# A helical minibinder and the strands of a DUF5680 protein

The starting design is a helical minibinder of 70 residues, for which modelling finds no dependable placement on its target, a DUF5680 domain-containing protein from Eubacteriales.

Target sequence: MVTRKQLFSLLILGRTECYVKKNPTYNPYVPGDIYDWHFELEQGKYLFTDSYRGFNPYSGVEYIYTKDLREPIWACDYVGNVRMNSFVSEKDIYEFLKKARGIHLLNCGGDLATEYFYKDGEFVYQLRFSGNLNAILQTEEIYYRGTLVGTQVSAGYLKV

Starting binder: MSLEERLERVKRIAEERGDELLEMHADNAQLVYEEMKTIEDPENRKDTESFLSSILSIVERRIEELEAEE

Co-folded model of the target and the binder:
């Protein structure tokens, strides 16, 4: 069975590779069957996947499986959107989100279930969480000049 | 069918089948449903209702796939 610490290590690596480490000429996602985009990353005997559809709003699911893909150990459902206005574009909001997630993943010390705050210029990122070892609810909020311009809610379950 | 009825159906089928993916998503849906009930802001509550519906749709689609394999 995977521990909470092992789960967070797998999630940090997977999320960094698909949510953070993208560059303008490289997209780690491939076209999906049911979802628009799909990402896979193997680490040891585990497989991390992320699949999503849409752009704004967007929704998706992360999984971690054992390598045989017969034993799911993590499922995280999420939905997000951005609320652009005359002062800030969708592109700027998503770029800030990627940066803020990257900094959080780097600085969380292996514990994704921490509250986090990050400010860069006029943008603020707030991450909150609730739940226990089996069930984790996370909310990400992005503010621009004090106005809410982006959100994501995620609900994750760890099989014990 | 209401969100509450959809949630109860999905949980029942997940338990009856013992399917781990169904159970995991049903638990996520239950968690979101409980959070939804605490939300006072109408827009945030509506967004959370949409999230719950999205999770339920995933589970319902998997149920259909499992039934088609029978």
């Amino acid at each position: 069975m995977v521990t909470r610490k092992q789960l967070f290590s797998l999630l940090i690596l997977g999320r960094t590779e698909c949510y953070v480490k993208k560059n303008p000429t490289y997209n780690p996602y491939v076209p999906g069957d049911i979802y628009d985009w799909h990402f896979e990353l193997e680490q040891g005997k585990y497989l991390f996947t992320d699949s999503y559809r849409g752009f704004n709003p967007y929704s998706g699911v992360e999984y971690i499986y054992t390598k045989d893909l017969r034993e799911p150990i993590w499922a995280c459902d999420y939905v997000g959107n951005v609320r652009m206005n005359s002062f800030v574009s969708e592109k700027d909001i998503y770029e800030f989100l990627k940066k803020a997630r990257g900094i959080h993943l780097l600085n969380c010390g292996g514990d994704l279930a921490t509250e986090y705050f990050y400010k860069d210029g006029e943008f603020v990122y707030q991450l909150r969480f609730s739940g226990n070892l089996n069930a984790i609810l996370q909310t990400e909020e992005i503010y621009y000049r004090g106005t809410l311009v982006g959100t994501q809610v995620s609900a994750g379950y760890l099989k014990v | 069918m209401s969100l509450e009825e959809r949630l109860e159906r999905v949980k029942r089928i997940a338990e009856e089948r013992g399917d781990e993916l169904l159970e995991m998503h049903a638990d996520n849906a239950q968690l979101v449903y409980e959070e939804m009930k605490t939300i006072e802001d109408p827009e945030n509550r509506k967004d959370t209702e949409s999230f719950l519906s999205s999770i339920l749709s995933i589970v319902e689609r998997r149920i259909e796939e499992l039934e088609a394999e029978e």

All structures here, and all judgements of whether a replacement helps, harms or preserves binding, are computed rather than measured. Each round alters the best design so far, and replacements are carried forward only when they improve on it.

## Round 1: L31→D

Binder L31 lies in the second helix, with no known partners while the pose is unsettled. Carrying L31→D, the design is predicted to be a weaker binder than the start. The variant also lacks a reliable placement, so contacts cannot explain the cost of exchanging a hydrophobic side chain for an acidic one.

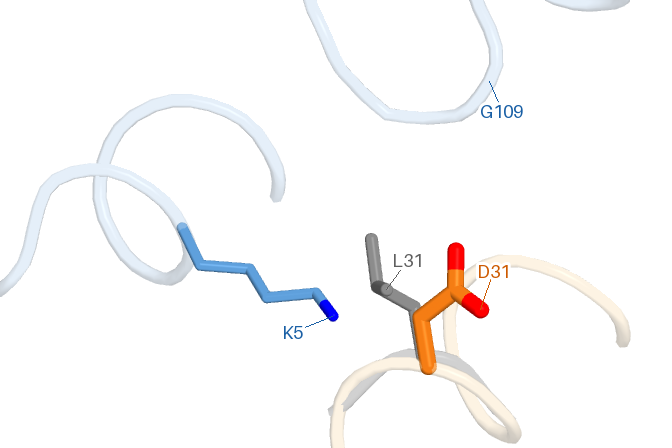
L31→D with target K5 and G109, the old binder laid onto the new pose; in close-ups the old side chain is gray, the new one orange and target residues blue. Only one of the repeated predictions is pictured each time, with dashes for its possible hydrogen bonds; the text counts only contacts that most of the models share.

## Round 2: I55→V

Binder I55, in the third helix, likewise has no assignable contacts. Variant I55→V behaves as a poorer binder in the predictions, and the start is retained. Valine is one carbon smaller, but with both poses uncertain the loss has no structural explanation.

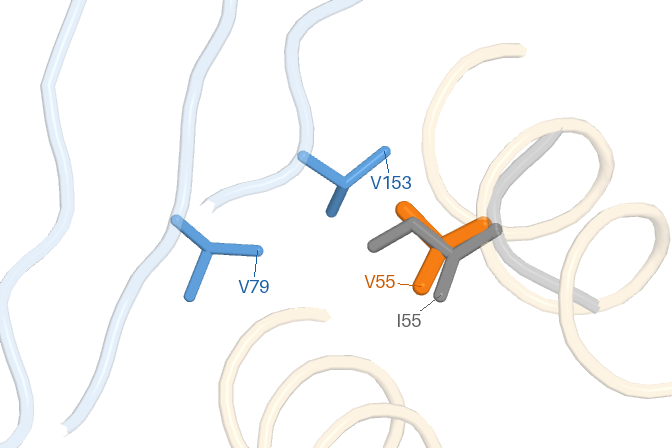
I55→V with target V79 and V153, the old binder laid onto the new pose.

## Round 3: I58→R

Binder I58 sits one turn farther along the third helix, its partners also undefined. Once I58→R is introduced, the predicted interaction strengthens greatly, and this becomes the best design so far.

The binder now takes a definite position, with R58 forming a salt bridge to target D77 and a hydrogen bond to target Y35. Arginine's long, positively charged side chain probably supplies a polar anchor that isoleucine cannot.

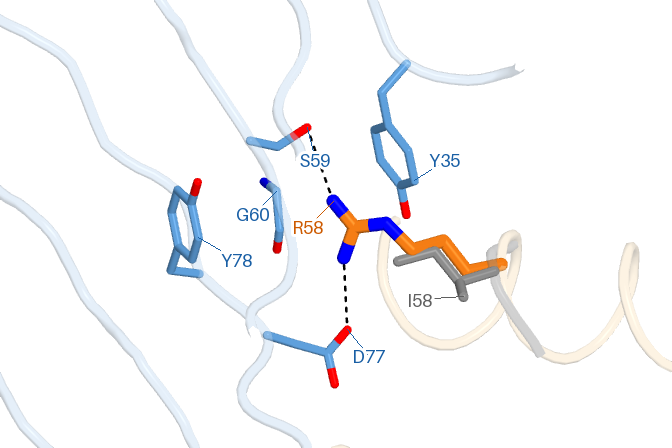
I58→R with target Y35, S59, G60, D77 and Y78.

## Round 4: M24→K + R58→K

Binder M24, in the second helix, rests against target P72, I73, W74, A75 and Y157, while binder R58 holds target Y35 and D77. Evaluated with both lysines, the binder is expected to bind far more weakly than the best design so far.

No dependable pose remains. Charge may be unwelcome among methionine's hydrophobic neighbours, and lysine offers fewer hydrogen-bonding options than arginine, but this round cannot separate the two effects.

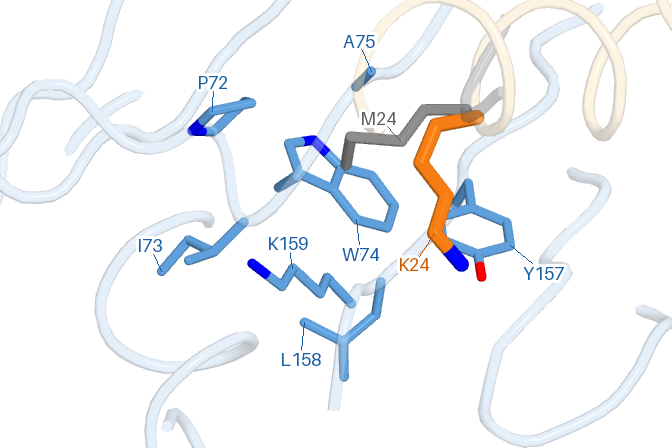
M24→K with target P72 to A75 and Y157 to K159, the variant laid onto the earlier pose.

## Round 5: D27→A

Binder D27, in the second helix, lies against target Y157. Applied to this binder, D27→A is predicted to benefit binding, and it is kept alongside R58.

A27 still touches target Y157, although binder L31 loses its contact with target A155. The contacts alone do not explain the gain. Plausibly, alanine favours the helix and avoids the cost of shielding a carboxylate from water beside an aromatic ring.

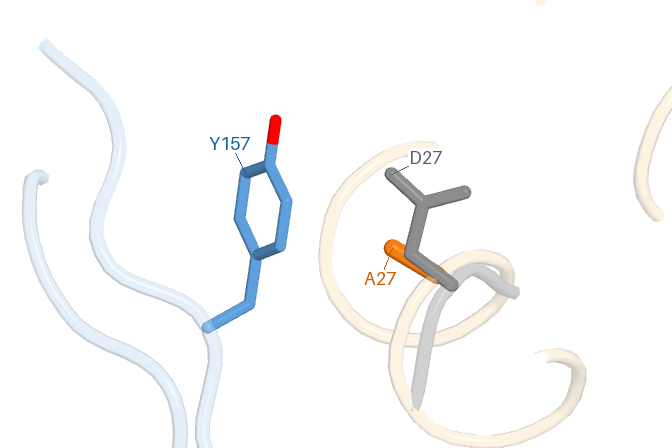
D27→A with target Y157.

## Round 6: N28→K

Binder N28, in the second helix, hydrogen-bonds to target D77 and to the target backbone at A75, A155 and Y157, while fitting against A155 and G156. When it comes to N28→K, modelled binding gets much worse.

The variant cannot be placed reliably. Asparagine's compact amide both donates and accepts hydrogen bonds, and the longer lysine, which only donates, probably cannot reproduce that network.

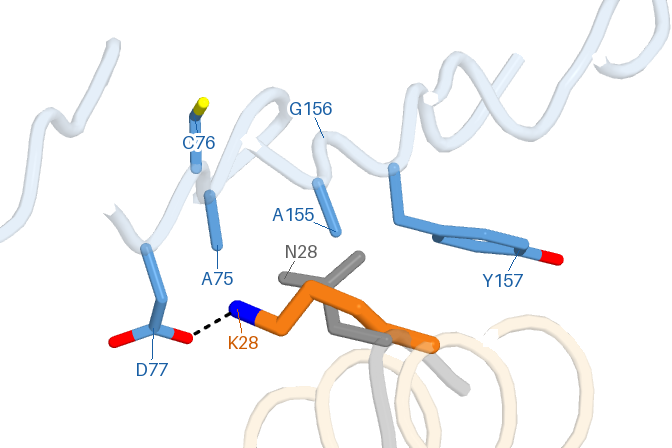
N28→K with target A75 to D77 and A155 to Y157.

## Round 7: H25→L

Binder H25, in the second helix, leans on target Y63 and hydrogen-bonds to both Y63 and D77. Carrying H25→L, the design is predicted to be a far weaker binder than the best design so far.

Its pose becomes uncertain. Leucine offers similar bulk but no side-chain hydrogen bonds, which suggests that filling this space is not enough.

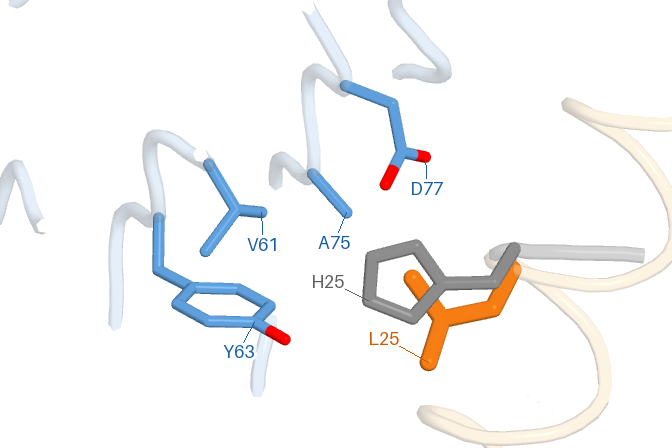
H25→L with target V61, Y63, A75 and D77, the variant laid onto the earlier pose.

## Round 8: E35→Y

Binder E35, late in the second helix, touches target L137. As modelled, variant E35→Y behaves as an improved binder, and the replacement joins A27 and R58.

The new tyrosine keeps target L137 and also reaches T139 and V153. A broad aromatic ring probably covers this largely nonpolar strand surface better than a charged glutamate does.

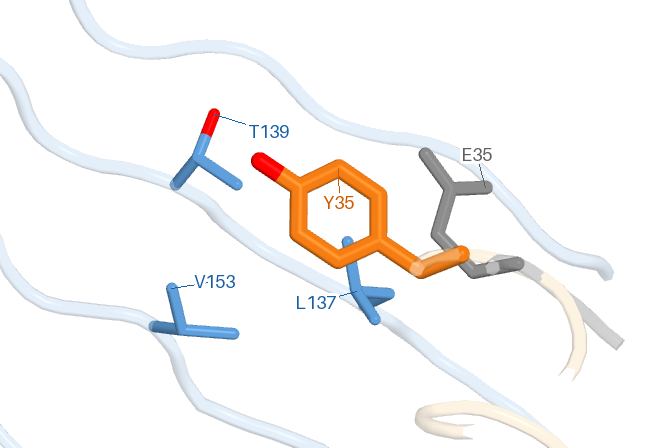
E35→Y with target L137, T139 and V153.

## Round 9: M24→Q + L31→E

Binder M24 occupies the patch formed by target P72 to A75 and Y157, and binder L31 now meets target A135, I136, L137 and A155. Once M24→Q + L31→E is introduced, the computed interaction weakens sharply.

The binder no longer settles in a trustworthy position. Both replacements bring polar groups to largely hydrophobic surfaces, a likely cause, though the share of each is unknown.

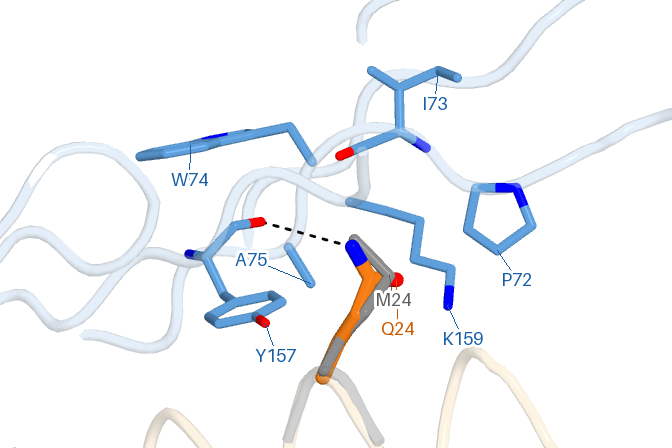
M24→Q with target P72 to A75, Y157 and K159.

## Round 10: I55→Y

In the established pose, binder I55 rests against target D77. Evaluated with I55→Y, the binder is predicted to bind much more weakly than the best design so far.

It adopts a different pose, in which Y55 touches target I34 and R53 and hydrogen-bonds to target Y35. The ring may be too large for the original site, and the new contacts apparently do not compensate for the lost arrangement.

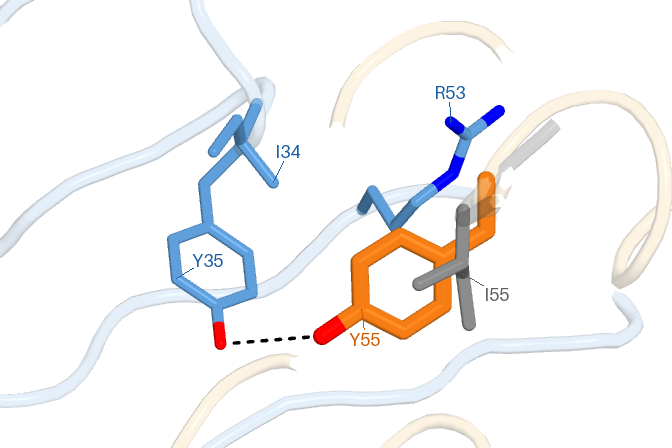
I55→Y with target I34, Y35 and R53, the old binder laid onto the new pose.

## Round 11: N28→L + I55→V

Binder N28 bonds to the target's strand backbone and to target D77, which binder I55 also touches. Applied together, these replacements are predicted to be highly detrimental to binding.

No reliable placement emerges. Leucine approximates asparagine's size without its polarity, so lost hydrogen bonds are a reasonable explanation. Valine, unfavourable alone in round 2, may contribute.

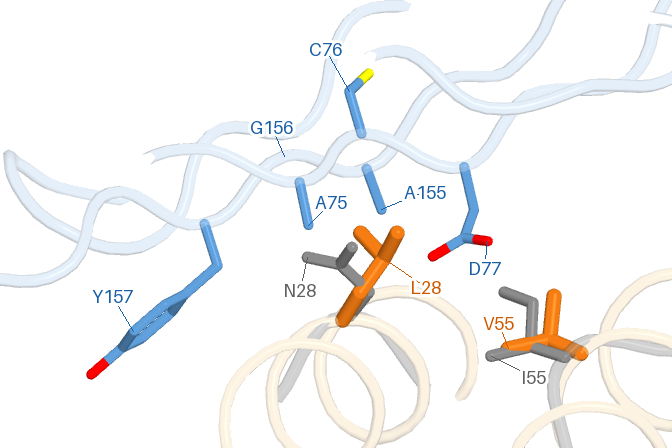
N28→L + I55→V with target A75 to D77 and A155 to Y157, the variant laid onto the earlier pose.

## Round 12: N28→M + I55→N

The same binder positions change again: N28, with its backbone hydrogen bonds, and I55, beside target D77. With N28→M + I55→N, expected binding gets far worse.

M28 lies against target A75, C76, A155, G156 and Y157 but makes none of asparagine's hydrogen bonds, while N55 still touches target D77. Packing appears to be a poor substitute for the polar network, although the second replacement clouds that inference.

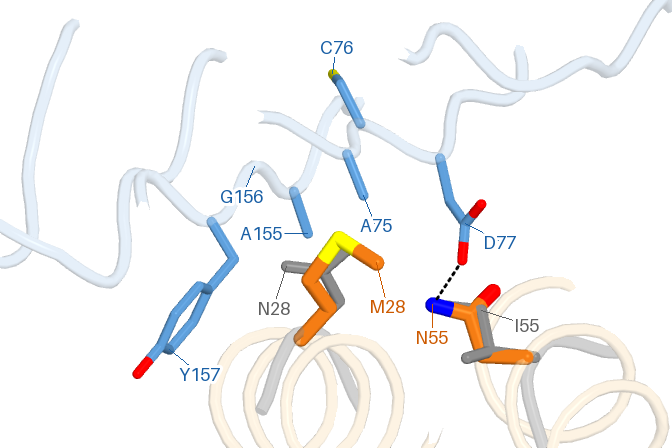
N28→M + I55→N with target A75 to D77 and A155 to Y157.

## Round 13: A27→L + N28→F

Binder A27 touches target Y157, and its neighbour N28 fits closely against target A155 and G156. Carrying A27→L + N28→F, the design is expected to be a much weaker binder than the best design so far.

The pose is unresolved. Two larger side chains may hold the helix away from the strands, and the amide is lost as well. Neither replacement is tested alone.

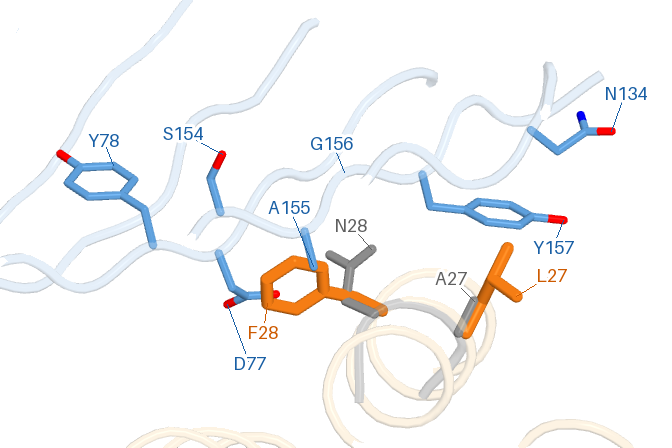
A27→L + N28→F with target D77, Y78, N134 and S154 to Y157, the variant laid onto the earlier pose.

## Round 14: M24→K

Binder M24, nestled among target P72 to A75 and Y157, now changes by itself. Variant M24→K is predicted to behave as a severely compromised binder.

K24 keeps most of these neighbours and adds a hydrogen bond to the backbone of target P72, but loses W74. That bond probably cannot repay the cost of placing a charge in a hydrophobic patch. This reading also fits rounds 4 and 9, and leaves the effect of R58→K undetermined.

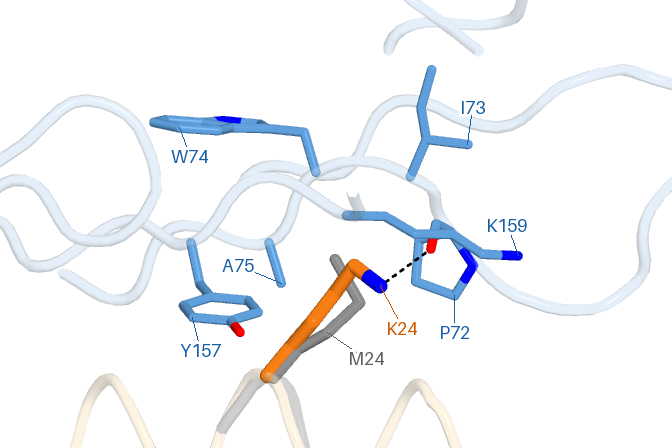
M24→K with target P72 to A75, Y157 and K159.

## Round 15: H25→R + F51→R

Binder H25 bonds to target Y63 and D77, and binder F51, in the third helix, covers target D77, Y78, V79 and V153. Once both arginines are introduced, the modelled interaction weakens greatly.

Polar contacts are nevertheless plentiful. R25 hydrogen-bonds to target Y63 and forms a salt bridge with D77, while R51 touches target V79 and T151 and hydrogen-bonds to N81 and T151. Binder N28 and I55 gain packing against target D77 and V79 respectively, and binder R58 switches its hydrogen bond from target Y35 to S59. Lost aromatic packing, or positive charges crowding around target D77, may outweigh these additions.

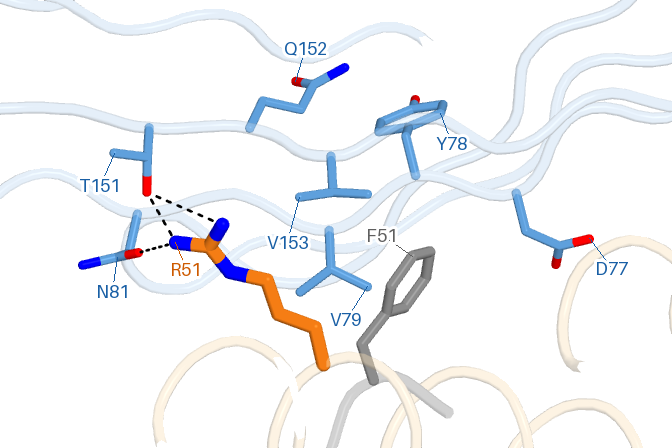
F51→R with target D77 to V79, N81 and T151 to V153.

## Round 16: N28→M

Binder N28, linked to target D77 and the strand backbone, is replaced with I55 left intact. Evaluated alone, N28→M is expected to give far weaker binding than the best design so far.

The variant has no well-defined pose. Methionine is thus sufficient for a large predicted loss without I55→N. Every replacement tried at position 28 removes the amide, the likeliest common cause.

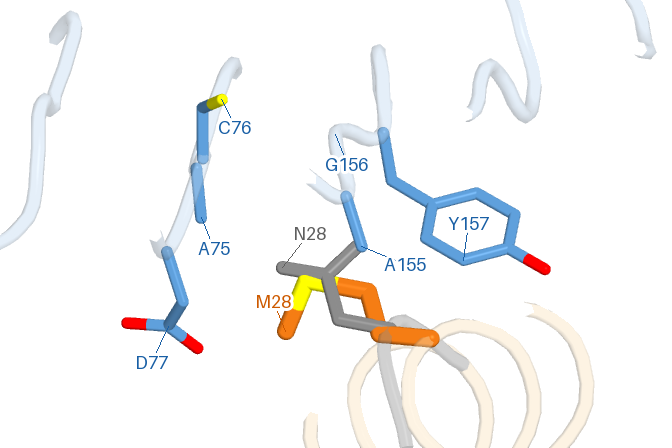
N28→M with target A75 to D77 and A155 to Y157.

## Round 17: E20→P + L22→A

Binder E20, at the start of the second helix, forms a salt bridge with target K159 but also lies near the like charge of target E71. Binder L22 has no consistent target contact. With E20→P + L22→A, predicted binding gets better, and both replacements are kept.

P20 rests against target P72 and K159, while A22 still has no steady partner. Relief of charge repulsion and proline's suitability for a helix's first turn may outweigh the lost salt bridge. Alanine could act through the binder's own fold, so the credit belongs to the pair.

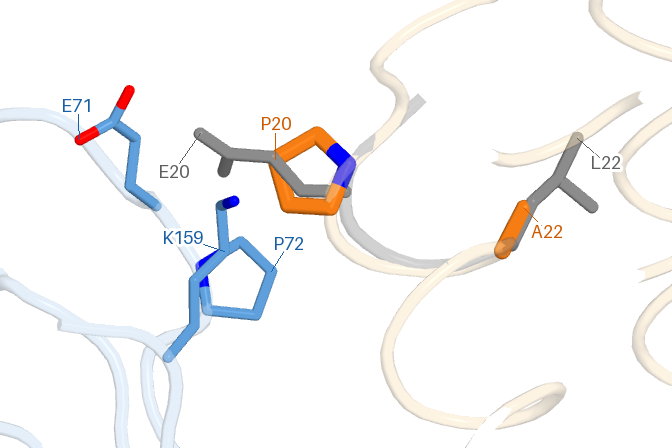
E20→P + L22→A with target E71, P72 and K159.

## The resulting design

The best design overall carries E20→P + L22→A + D27→A + E35→Y + I58→R. It is predicted to bind far better than the start, with a confidently modelled interface in which the second and third helices lie across the target's strands.

Final binder: MSLEERLERVKRIAEERGDPLAEMHAANAQLVYEYMKTIEDPENRKDTESFLSSILSRVERRIEELEAEE

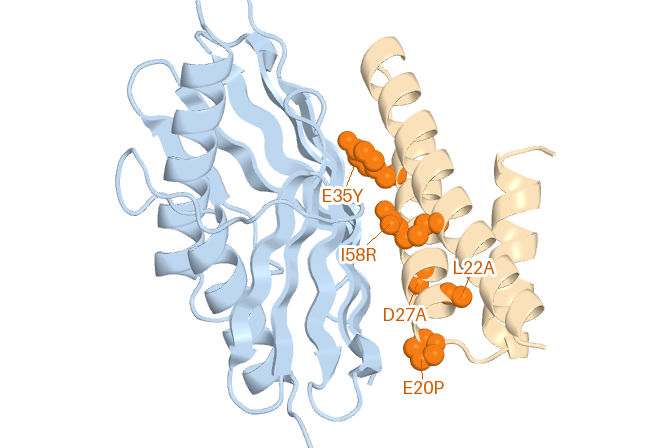
The whole final complex, with the target pale blue, the binder pale orange and side chains that differ from the start as orange spheres.

## What this target wants from a binder

The predictions favour a polar centre organised around target D77. Binder N28 bonds to it and to the neighbouring backbone, H25 links it with target Y63, and R58 supplies the opposite charge. Arginine at 58 brings the one large predicted gain, and every variant that gives up N28 or H25 fares far worse.

Around this centre, the predictions favour hydrophobic and aromatic side chains on the binder: methionine at 24 against target P72 to A75, alanine at 27 beside Y157, leucine at 31 near A135 and I136, and tyrosine at 35 over L137, T139 and V153. Isoleucine at 55 is preferred to both valine and tyrosine. Phenylalanine at 51 and proline at 20 also appear suitable, though the evidence comes only from paired replacements. Binder L21, E23 and N44 add untested contacts, with target Y63 and P72, K159, and R83 respectively.

The predictions argue against charge at binder positions 24 and 31, loss of the amide at 28, a nonpolar side chain at 25 and a bulky ring at 55. Extra hydrogen bonds appear to be a poor trade where they displace well-matched hydrophobic packing.